# Tuning a nanobody against a MOSC domain-containing protein

Our target is a MOSC domain-containing protein from an unclassified Nocardioides.

Target sequence: MPQFAFDIADVVDLGDDHEGITLIGPPIGTSGGLEIGDTLLVPTVEGDHTPCECVGFPLVDLGPERASWVRVSVGGVMLDEVLVGARATRQA

Starting nanobody, numbered sequentially along the chain: QVQLVETGGGLVQPGGSLRLSCTASGFTISSYAMTWYRQAPGKQRELVAVISSDGKHPNYTDSVRGRFTISRDNTKNMVYLQMNSLKPEDTAVYYCNVYATDSWGQGTQVTVSS

Predicted structure:
């Protein structure tokens, strides 16, 4: 089964009512599924990957052209550490 | 063969209610977050609601929050969408899926018209 992955296009902090930071990007058509508690390998600006726990699926409004995009919240990484433009993948 | 079959759509007046069902076969939904999407004519498919595998963490887009309720029954391998206070802008084909996958069934048509 292919591993879940998507290319990070944006990262946002949804504030105190939402756990973690939210990664946003277009889905990859051959990706597998994702669930709360899964580990995502999140690319960082330092050039490595940080294992982060999936903690939620906030469905923030992204406008009509991005209405089907992935929106996944993760813990264990800070907003300014995430390398936008790179690929996050689910760890097996 | 992995398959998701959506049912329960129909024609309803504004303010009405419908309950959609999604039956999964060929895999067990209990390990996955499940979603409802919709696609209106001439528009891109959009996320509507998502629910965690244990059924305890639903989330909704702002346009449906407070009106729609996603739920699941893992023992029956089913997902549901209760739609209340329906508006003409809810008119669309509704699809269920595993979160963030690109494998689609035929969907079920919901039409809200006076």
């Amino acid at each position: 089964m292919p591993q879940f992955a998507f290319d990070i296009a944006d990262v946002v902090d949804l504030g105190d009512d939402h756990e973690g930071i939210t990664l946003i990007g277009p889905p990859i058509g051959t990706s597998g599924g994702l669930e709360i508690g899964d580990t995502l390998l999140v690319p960082t600006v330092e050039g490595d990957h940080t294992p982060c726990e999936c903690v939620g699926f906030p469905l923030v409004d992204l406008g009509p052209e991005r209405a089907s995009w992935v929106r996944v919240s993760v813990g264990g990484v800070m907003l300014d550490e995430v390398l936008v433009g790179a690929r996050a993948t689910r760890q097996a | 063969q992995v398959q998701l079959v959506e049912t329960g759509g129909g024609l309803v007046q504004p303010g009405g209610s419908l309950r959609l069902s999604c039956t999964a076969s060929g895999f067990t939904i209990s390990s996955y977050a499940m979603t409802w999407y919709r696609q209106a004519p001439g528009k891109q498919r959009e996320l509507v609601a998502v629910i965690s595998s244990d059924g305890k963490h639903p989330n909704y887009t702002d346009s449906v929050r407070g009106r729609f309720t996603i739920s699941r029954d893992n023992t029956k391998n089913m997902v549901y969408l209760q739609m209340n206070s329906l508006k003409p802008e809810d008119t669309a084909v509704y699809y269920c899926n595993v979160y963030a996958t690109d494998s689609w069934g035929q969907g079920t048509q919901v039409t809200v018209s006076s």

Every structure and outcome we discuss is computed, and none has been tested by experiment.

## 1. Tyr99Trp + Ala100Gln

We begin in the binder's CDR3 with Tyr99Trp + Ala100Gln, which is predicted to destabilize the complex relative to the starting design, our baseline. There, Tyr99 rests against the target's Phe57 and hydrogen-bonds to the backbone of its Arg71, while Ala100 touches target Phe4. The mutant cannot be placed reliably on the target. Both side chains grow, so crowding is plausible, but we cannot blame either one.

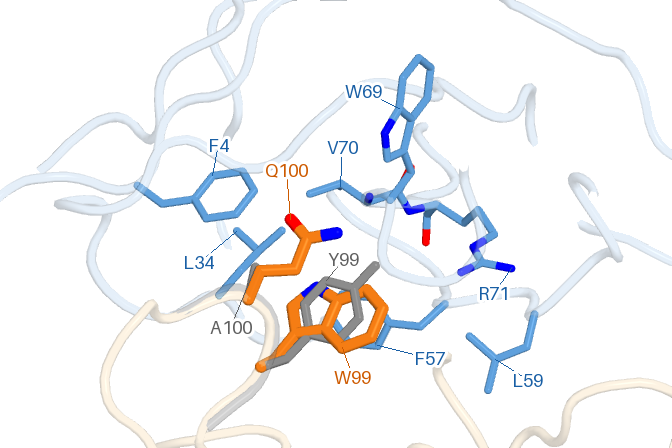
Tyr99Trp + Ala100Gln laid onto the baseline pose near target Phe4, Phe57 and Arg71, with old side chains gray, new ones orange and target residues blue. Here and below, any dashes link polar atoms that lie close in one sampled model; the text counts only contacts that most of the models share.

## 2. Val50Pro

With Val50Pro, in CDR2, predicted affinity falls. The valine sits against a hydrophobic pair on the target, Phe57 and Leu59, and the proline mutant has no dependable binding mode. Proline removes a backbone NH and constrains the chain, so it may distort the strand that presents this contact.

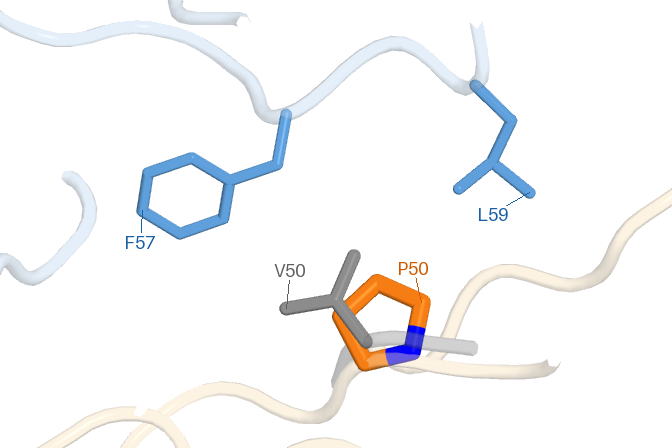
Val50Pro beside target Phe57 and Leu59.

## 3. Tyr99Arg

Back in CDR3, Tyr99Arg is computed to be unfavorable. We give up the aromatic ring that meets target Phe57, and we have no trustworthy structure to show where the arginine goes. A flexible, charged side chain probably suits that nonpolar neighbor poorly.

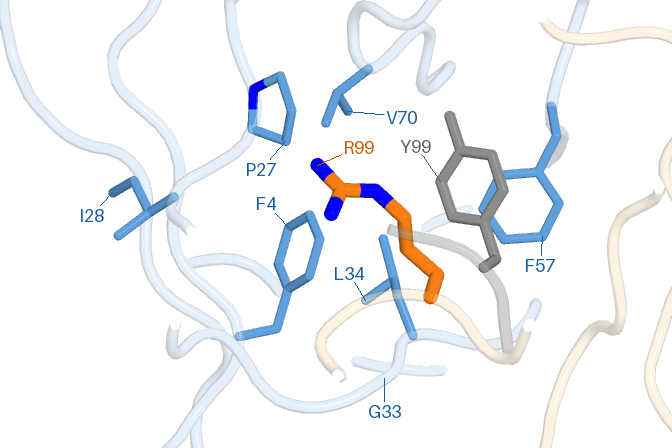
Tyr99Arg laid onto the baseline pose, with target Phe4, Leu34, Phe57 and Val70.

## 4. Tyr32Val + Tyr99His

Tyr32Val + Tyr99His, spanning CDR1 and CDR3, leaves predicted affinity essentially unchanged, and we keep the baseline. Val32 retains the tyrosine's contact with target Gly33 but no longer reaches Met1. His99 still lies against target Phe57, without the hydrogen bond to Arg71.

Other contacts shift too. Binder Gln44 and Ala100 now meet target Pro64 and Val70, respectively, and binder Asp102 hydrogen-bonds to target Ser68. Meanwhile, binder Leu47 loses its backbone bond to target Ala67, and binder Thr101 leaves target Gly32. The gains and losses may simply cancel.

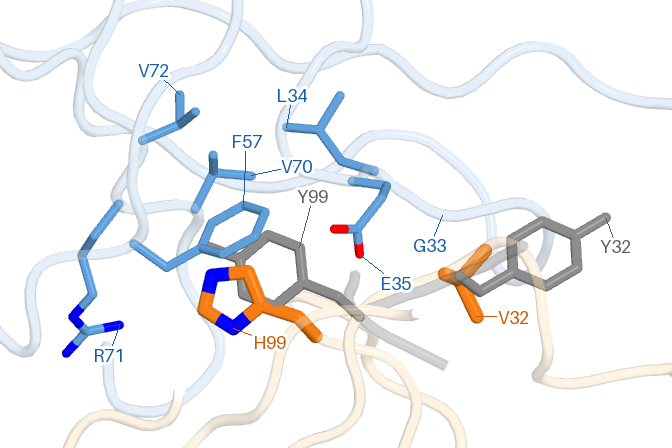
Tyr32Val + Tyr99His among target Gly33, Leu34, Phe57 and Arg71.

## 5. Tyr32Lys + Tyr99Asp

At the same two positions, Tyr32Lys + Tyr99Asp gives a poorer predicted binder. Charged groups replace the rings that cover target Met1, Gly33 and Phe57, and no convincing complex emerges. Burying charge against these residues is likely to be costly, although we cannot separate the two substitutions.

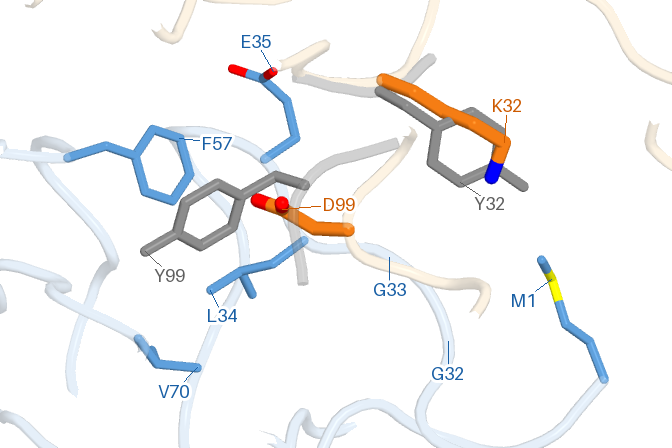
Tyr32Lys + Tyr99Asp laid onto the baseline pose near target Met1, Gly33 and Phe57.

## 6. Ala33Ile

Ala33Ile, in CDR1, is expected to reduce affinity. The alanine touches target Phe57, and its backbone hydrogen-bonds to target Leu34 and Glu35, so the two chains come very close here. The mutant's placement is uncertain, but we can infer that a branched side chain may be too big for such a close approach.

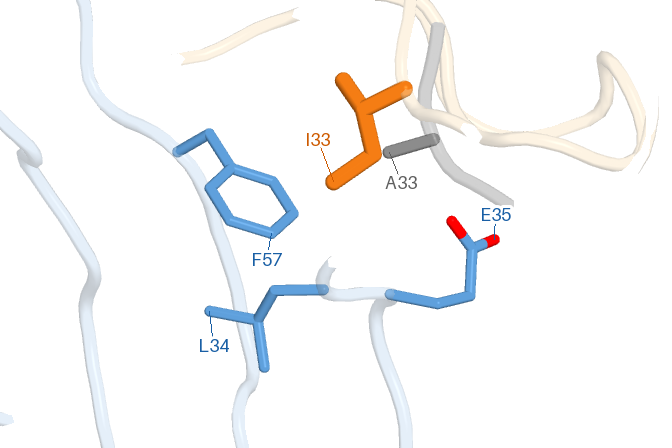
Ala33Ile next to target Leu34, Glu35 and Phe57.

## 7. Val50Phe

Returning to CDR2, we find that Val50Phe is predicted to destabilize the complex. Phenylalanine is chemically a reasonable partner for the valine's neighbors, target Phe57 and Leu59, yet the mutant finds no well-defined fit. Shape probably matters here as well as hydrophobicity.

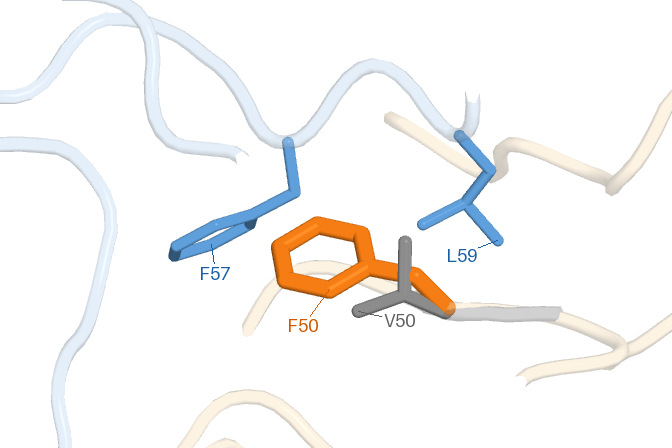
Val50Phe laid onto the baseline pose beside target Phe57 and Leu59.

## 8. Val50Ile + Ser53Asp

The CDR2 pair Val50Ile + Ser53Asp is computed to be unfavorable. In the baseline, Ser53 lies against target Glu35 and makes a backbone hydrogen bond to it. With no reliable mutant structure, we have two candidate explanations: aspartate may repel that glutamate, or isoleucine may crowd target Phe57 and Leu59.

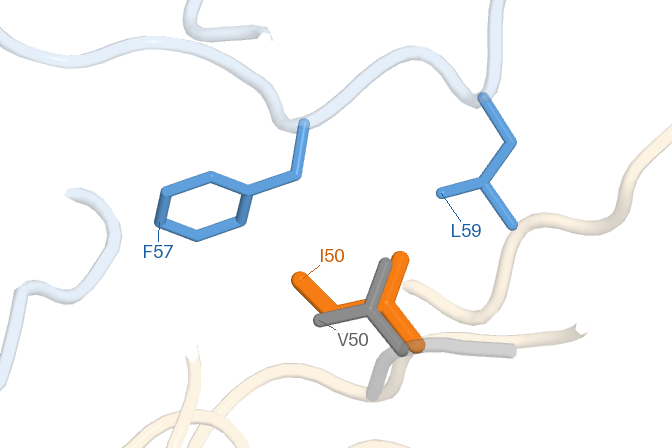
The Val50Ile substitution with target Phe57 and Leu59.

## 9. Ser53Phe + Tyr99Trp

With Ser53Phe + Tyr99Trp, in CDR2 and CDR3, predicted affinity falls. A large nonpolar ring replaces the serine beside target Glu35, and a wider ring replaces the tyrosine on target Phe57. The new contacts cannot be assigned with confidence. Both tryptophan mutants we have seen fare worse, which hints at a size limit, but each carries a second substitution.

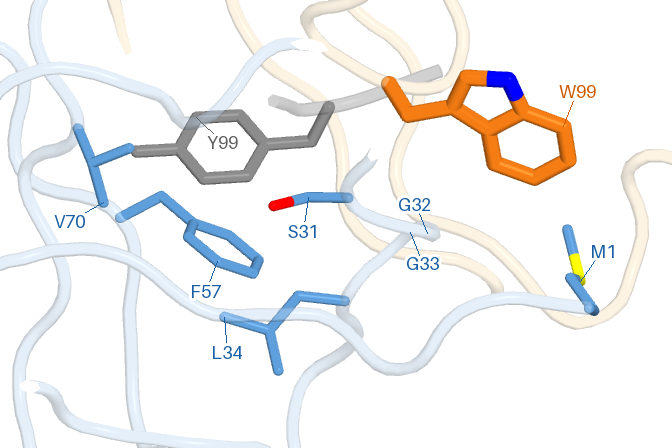
The Tyr99Trp substitution laid onto the baseline pose near target Leu34, Phe57 and Val70.

## 10. Ala100Gly

Ala100Gly, in CDR3, is predicted to stabilize the complex, and it becomes our baseline. The alanine's contact with target Phe4 gives way to a hydrogen bond from the glycine backbone to target Ser31. Next door, binder Tyr99 gains a backbone-to-backbone bond with target Leu34. Removing the methyl group plausibly gives the loop the room or flexibility to form these bonds.

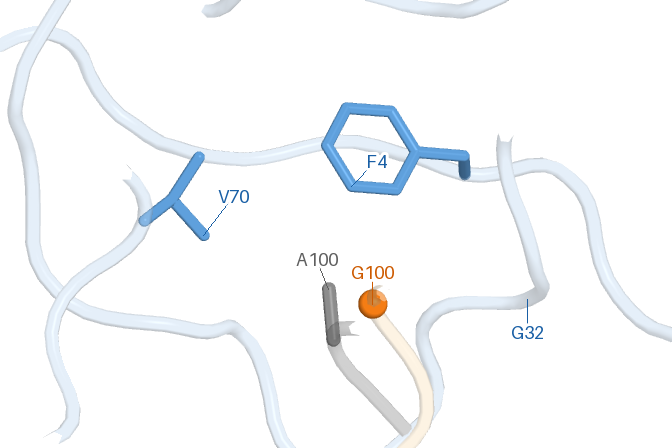
Ala100Gly with target Phe4, Gly32 and Val70.

## 11. Tyr99Phe + Asp102Asn

In the same loop, Tyr99Phe + Asp102Asn is expected to enhance affinity, so we carry both forward. Without the hydroxyl, position 99 loses its hydrogen bond to target Arg71. It keeps its backbone bond to target Leu34, and adds Phe4 to its packing partners Leu34, Phe57 and Val70.

Asn102 keeps the aspartate's contact with target Gly29 and also reaches Pro27. A plain ring may suit the hydrophobic cluster, and a neutral amide may be easier to bury than a charge, but either could account for the gain.

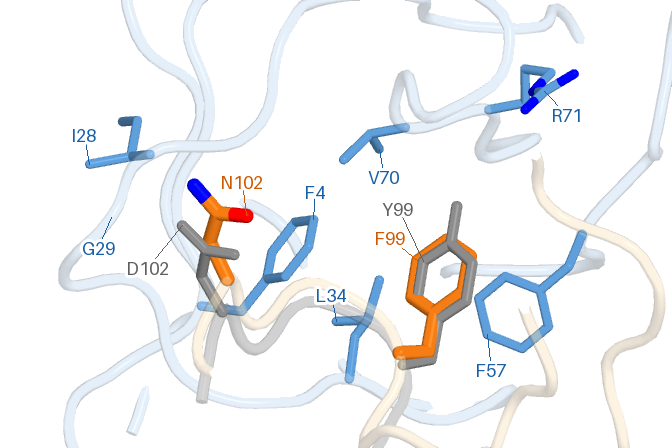
Tyr99Phe + Asp102Asn among target Phe4, Gly29, Leu34, Phe57 and Val70.

## 12. Asn102Gly

Asn102Gly makes a poorer predicted binder than this new baseline. Where the CDR3 asparagine rests on target Pro27 and Gly29, glycine only grazes Ile28 and Gly29. Lost packing is the simplest interpretation, perhaps along with a looser loop, and we retain the asparagine.

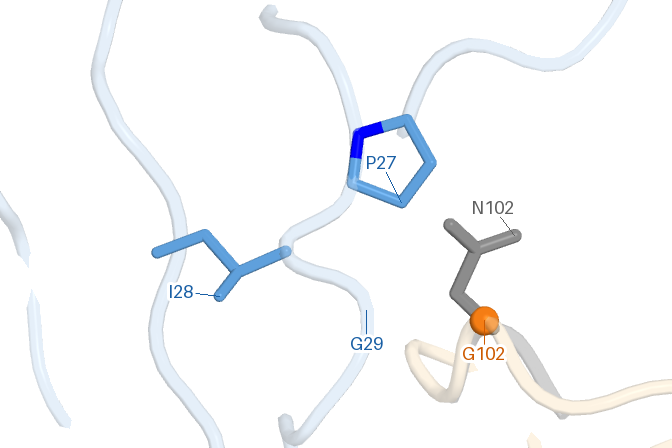
Asn102Gly alongside target Pro27, Ile28 and Gly29.

## 13. Ser53Asn

Ser53Asn, in CDR2, is computed to be unfavorable. Both residues lie against target Glu35, and both make a backbone hydrogen bond to it. The contacts do not explain the difference, and the serine stays.

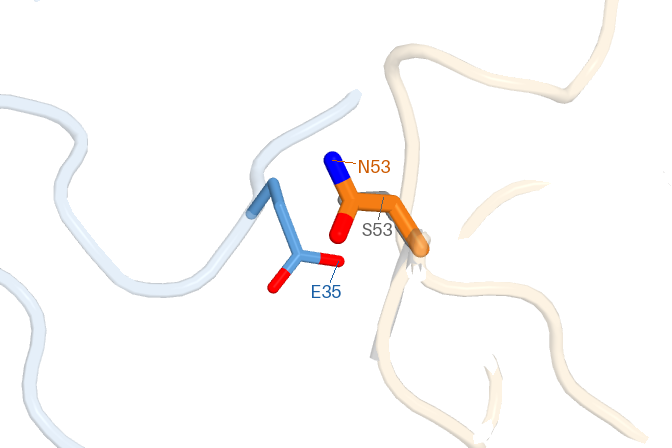
Ser53Asn beside target Glu35.

## 14. Thr101Val

With Thr101Val, in CDR3, predicted affinity rises sharply, and this mutant becomes the baseline. Valine has nearly the shape of threonine, with a methyl in place of the hydroxyl. Both contact target Gly32, and binder Asn102 actually loses its contact with target Gly29, so the contacts alone do not account for a gain this large. One possibility is that valine avoids the cost of stripping water from a hydroxyl.

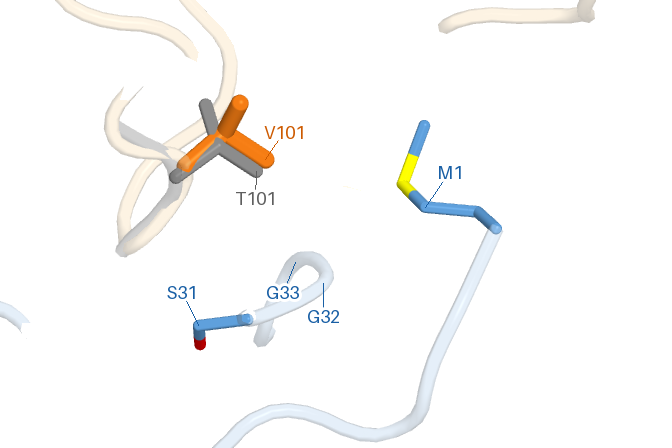
Thr101Val near target Met1, Ser31, Gly32 and Gly33.

## 15. Tyr32Lys + Phe99Leu

Tyr32Lys + Phe99Leu is predicted to destabilize the complex severely. We remove the CDR1 ring from target Met1 and Gly33, and the CDR3 ring from target Phe4, Leu34, Phe57 and Val70. No credible bound arrangement remains. Leucine may fill that cluster poorly, and lysine brings charge to a nonpolar contact, but their shares of the loss are unknown.

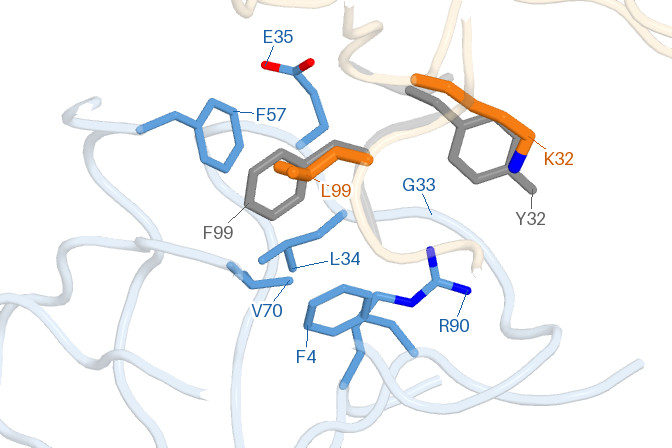
Tyr32Lys + Phe99Leu with target Phe4, Gly33, Leu34, Phe57 and Val70.

## 16. Phe99Tyr + Val101Tyr

The CDR3 pair Phe99Tyr + Val101Tyr is expected to reduce affinity. Tyr99 recovers the hydrogen bond to the backbone of target Arg71 but loses contact with Val70. Tyr101 meets target Met1 instead of Gly32, and binder Asn102 shifts from target Pro27 to Gly29. Notice that regaining a hydrogen bond is not enough, perhaps because the altered packing costs more.

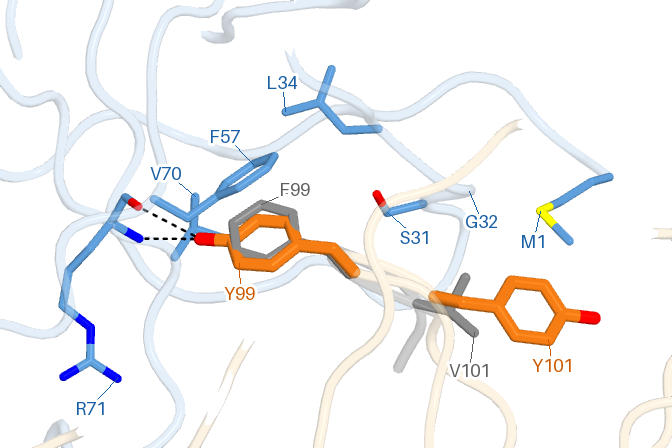
Phe99Tyr + Val101Tyr among target Met1, Gly32, Phe57, Val70 and Arg71.

## 17. His57Tyr

His57Tyr, in the binder's CDR2, gives a far poorer predicted binder. The histidine only brushes target Ile36, whereas the tyrosine settles against it. That leaves the large loss unexplained, and it reminds us that a fuller contact need not make a better design.

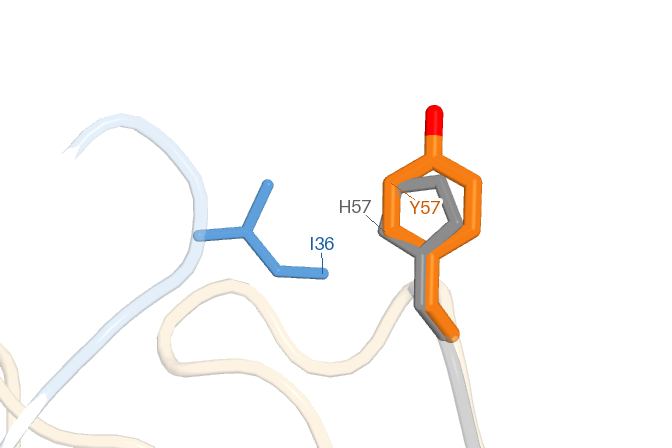
His57Tyr next to target Ile36.

## 18. Ser31Asp + Val101Tyr

Ser31Asp + Val101Tyr, in the binder's CDR1 and CDR3, is computed to be unfavorable, so the baseline stands. Position 31 makes only glancing contact with target Glu35 before and after, although aspartate could repel it. Tyr101 again trades target Gly32 for Met1, and binder Asn102 again moves from target Pro27 to Gly29. This repetition casts suspicion on Tyr101, but we never see that substitution alone.

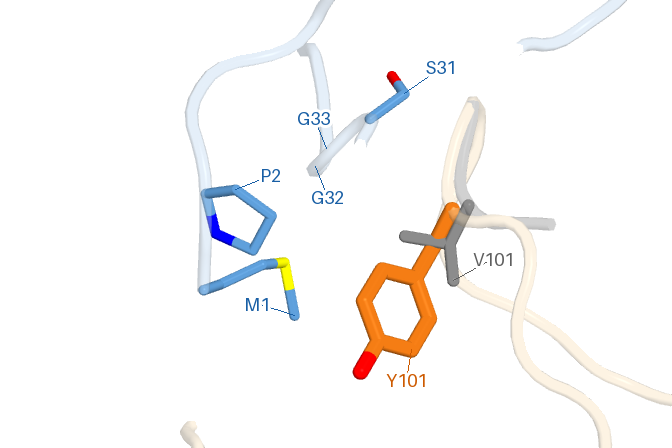
The Val101Tyr substitution near target Met1, Pro2 and Gly32.

## What this target wants from a binder

Our best design is mutant 14, which carries Tyr99Phe + Ala100Gly + Thr101Val + Asp102Asn. It is a far better predicted binder than the starting nanobody, and its interface is modelled with confidence.

Final sequence: QVQLVETGGGLVQPGGSLRLSCTASGFTISSYAMTWYRQAPGKQRELVAVISSDGKHPNYTDSVRGRFTISRDNTKNMVYLQMNSLKPEDTAVYYCNVFGVNSWGQGTQVTVSS

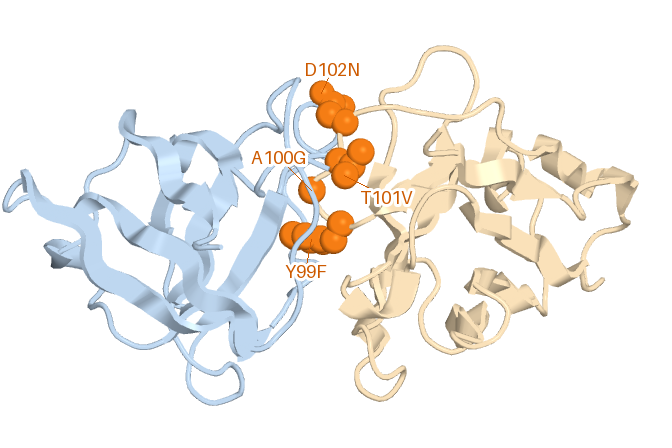
The whole final complex, with the target pale blue, the binder pale orange and the side chains that differ from the start as orange spheres.

The predictions favor a compact, uncharged stretch at binder positions 99 to 102, where all our gains lie. Position 99 does best with an aromatic ring among target Phe4, Leu34, Phe57 and Val70, with the caveat that phenylalanine arrives together with Asn102. Glycine is favored at 100, where its backbone bonds to target Ser31. Small, nonpolar valine is strongly favored over threonine at 101, against target Gly32, and asparagine is preferred to glycine at 102, beside target Pro27.

Elsewhere, the predictions favor keeping what we start with. Binder Tyr32 covers target Met1 and Gly33, while the small Ala33 hydrogen-bonds through its backbone to target Leu34 and Glu35. In CDR2, Val50 fits target Phe57 and Leu59, Ser53 meets target Glu35, and Asn59 bonds to the backbone of target Phe57. Framework residues Arg45 and Leu47 add backbone bonds to target Ser68 and Ala67, though these positions, like Asn59, go untested.

The single substitutions argue against proline or phenylalanine at binder position 50, isoleucine at 33, asparagine at 53, arginine at 99 and especially tyrosine at 57. The pairs warn, less firmly, against lysine at 32, tyrosine at 101, tryptophan, leucine or aspartate at 99, and acidic residues near target Glu35. Overall, the predictions favor close backbone contact around a snug hydrophobic center, with little tolerance for added bulk or charge.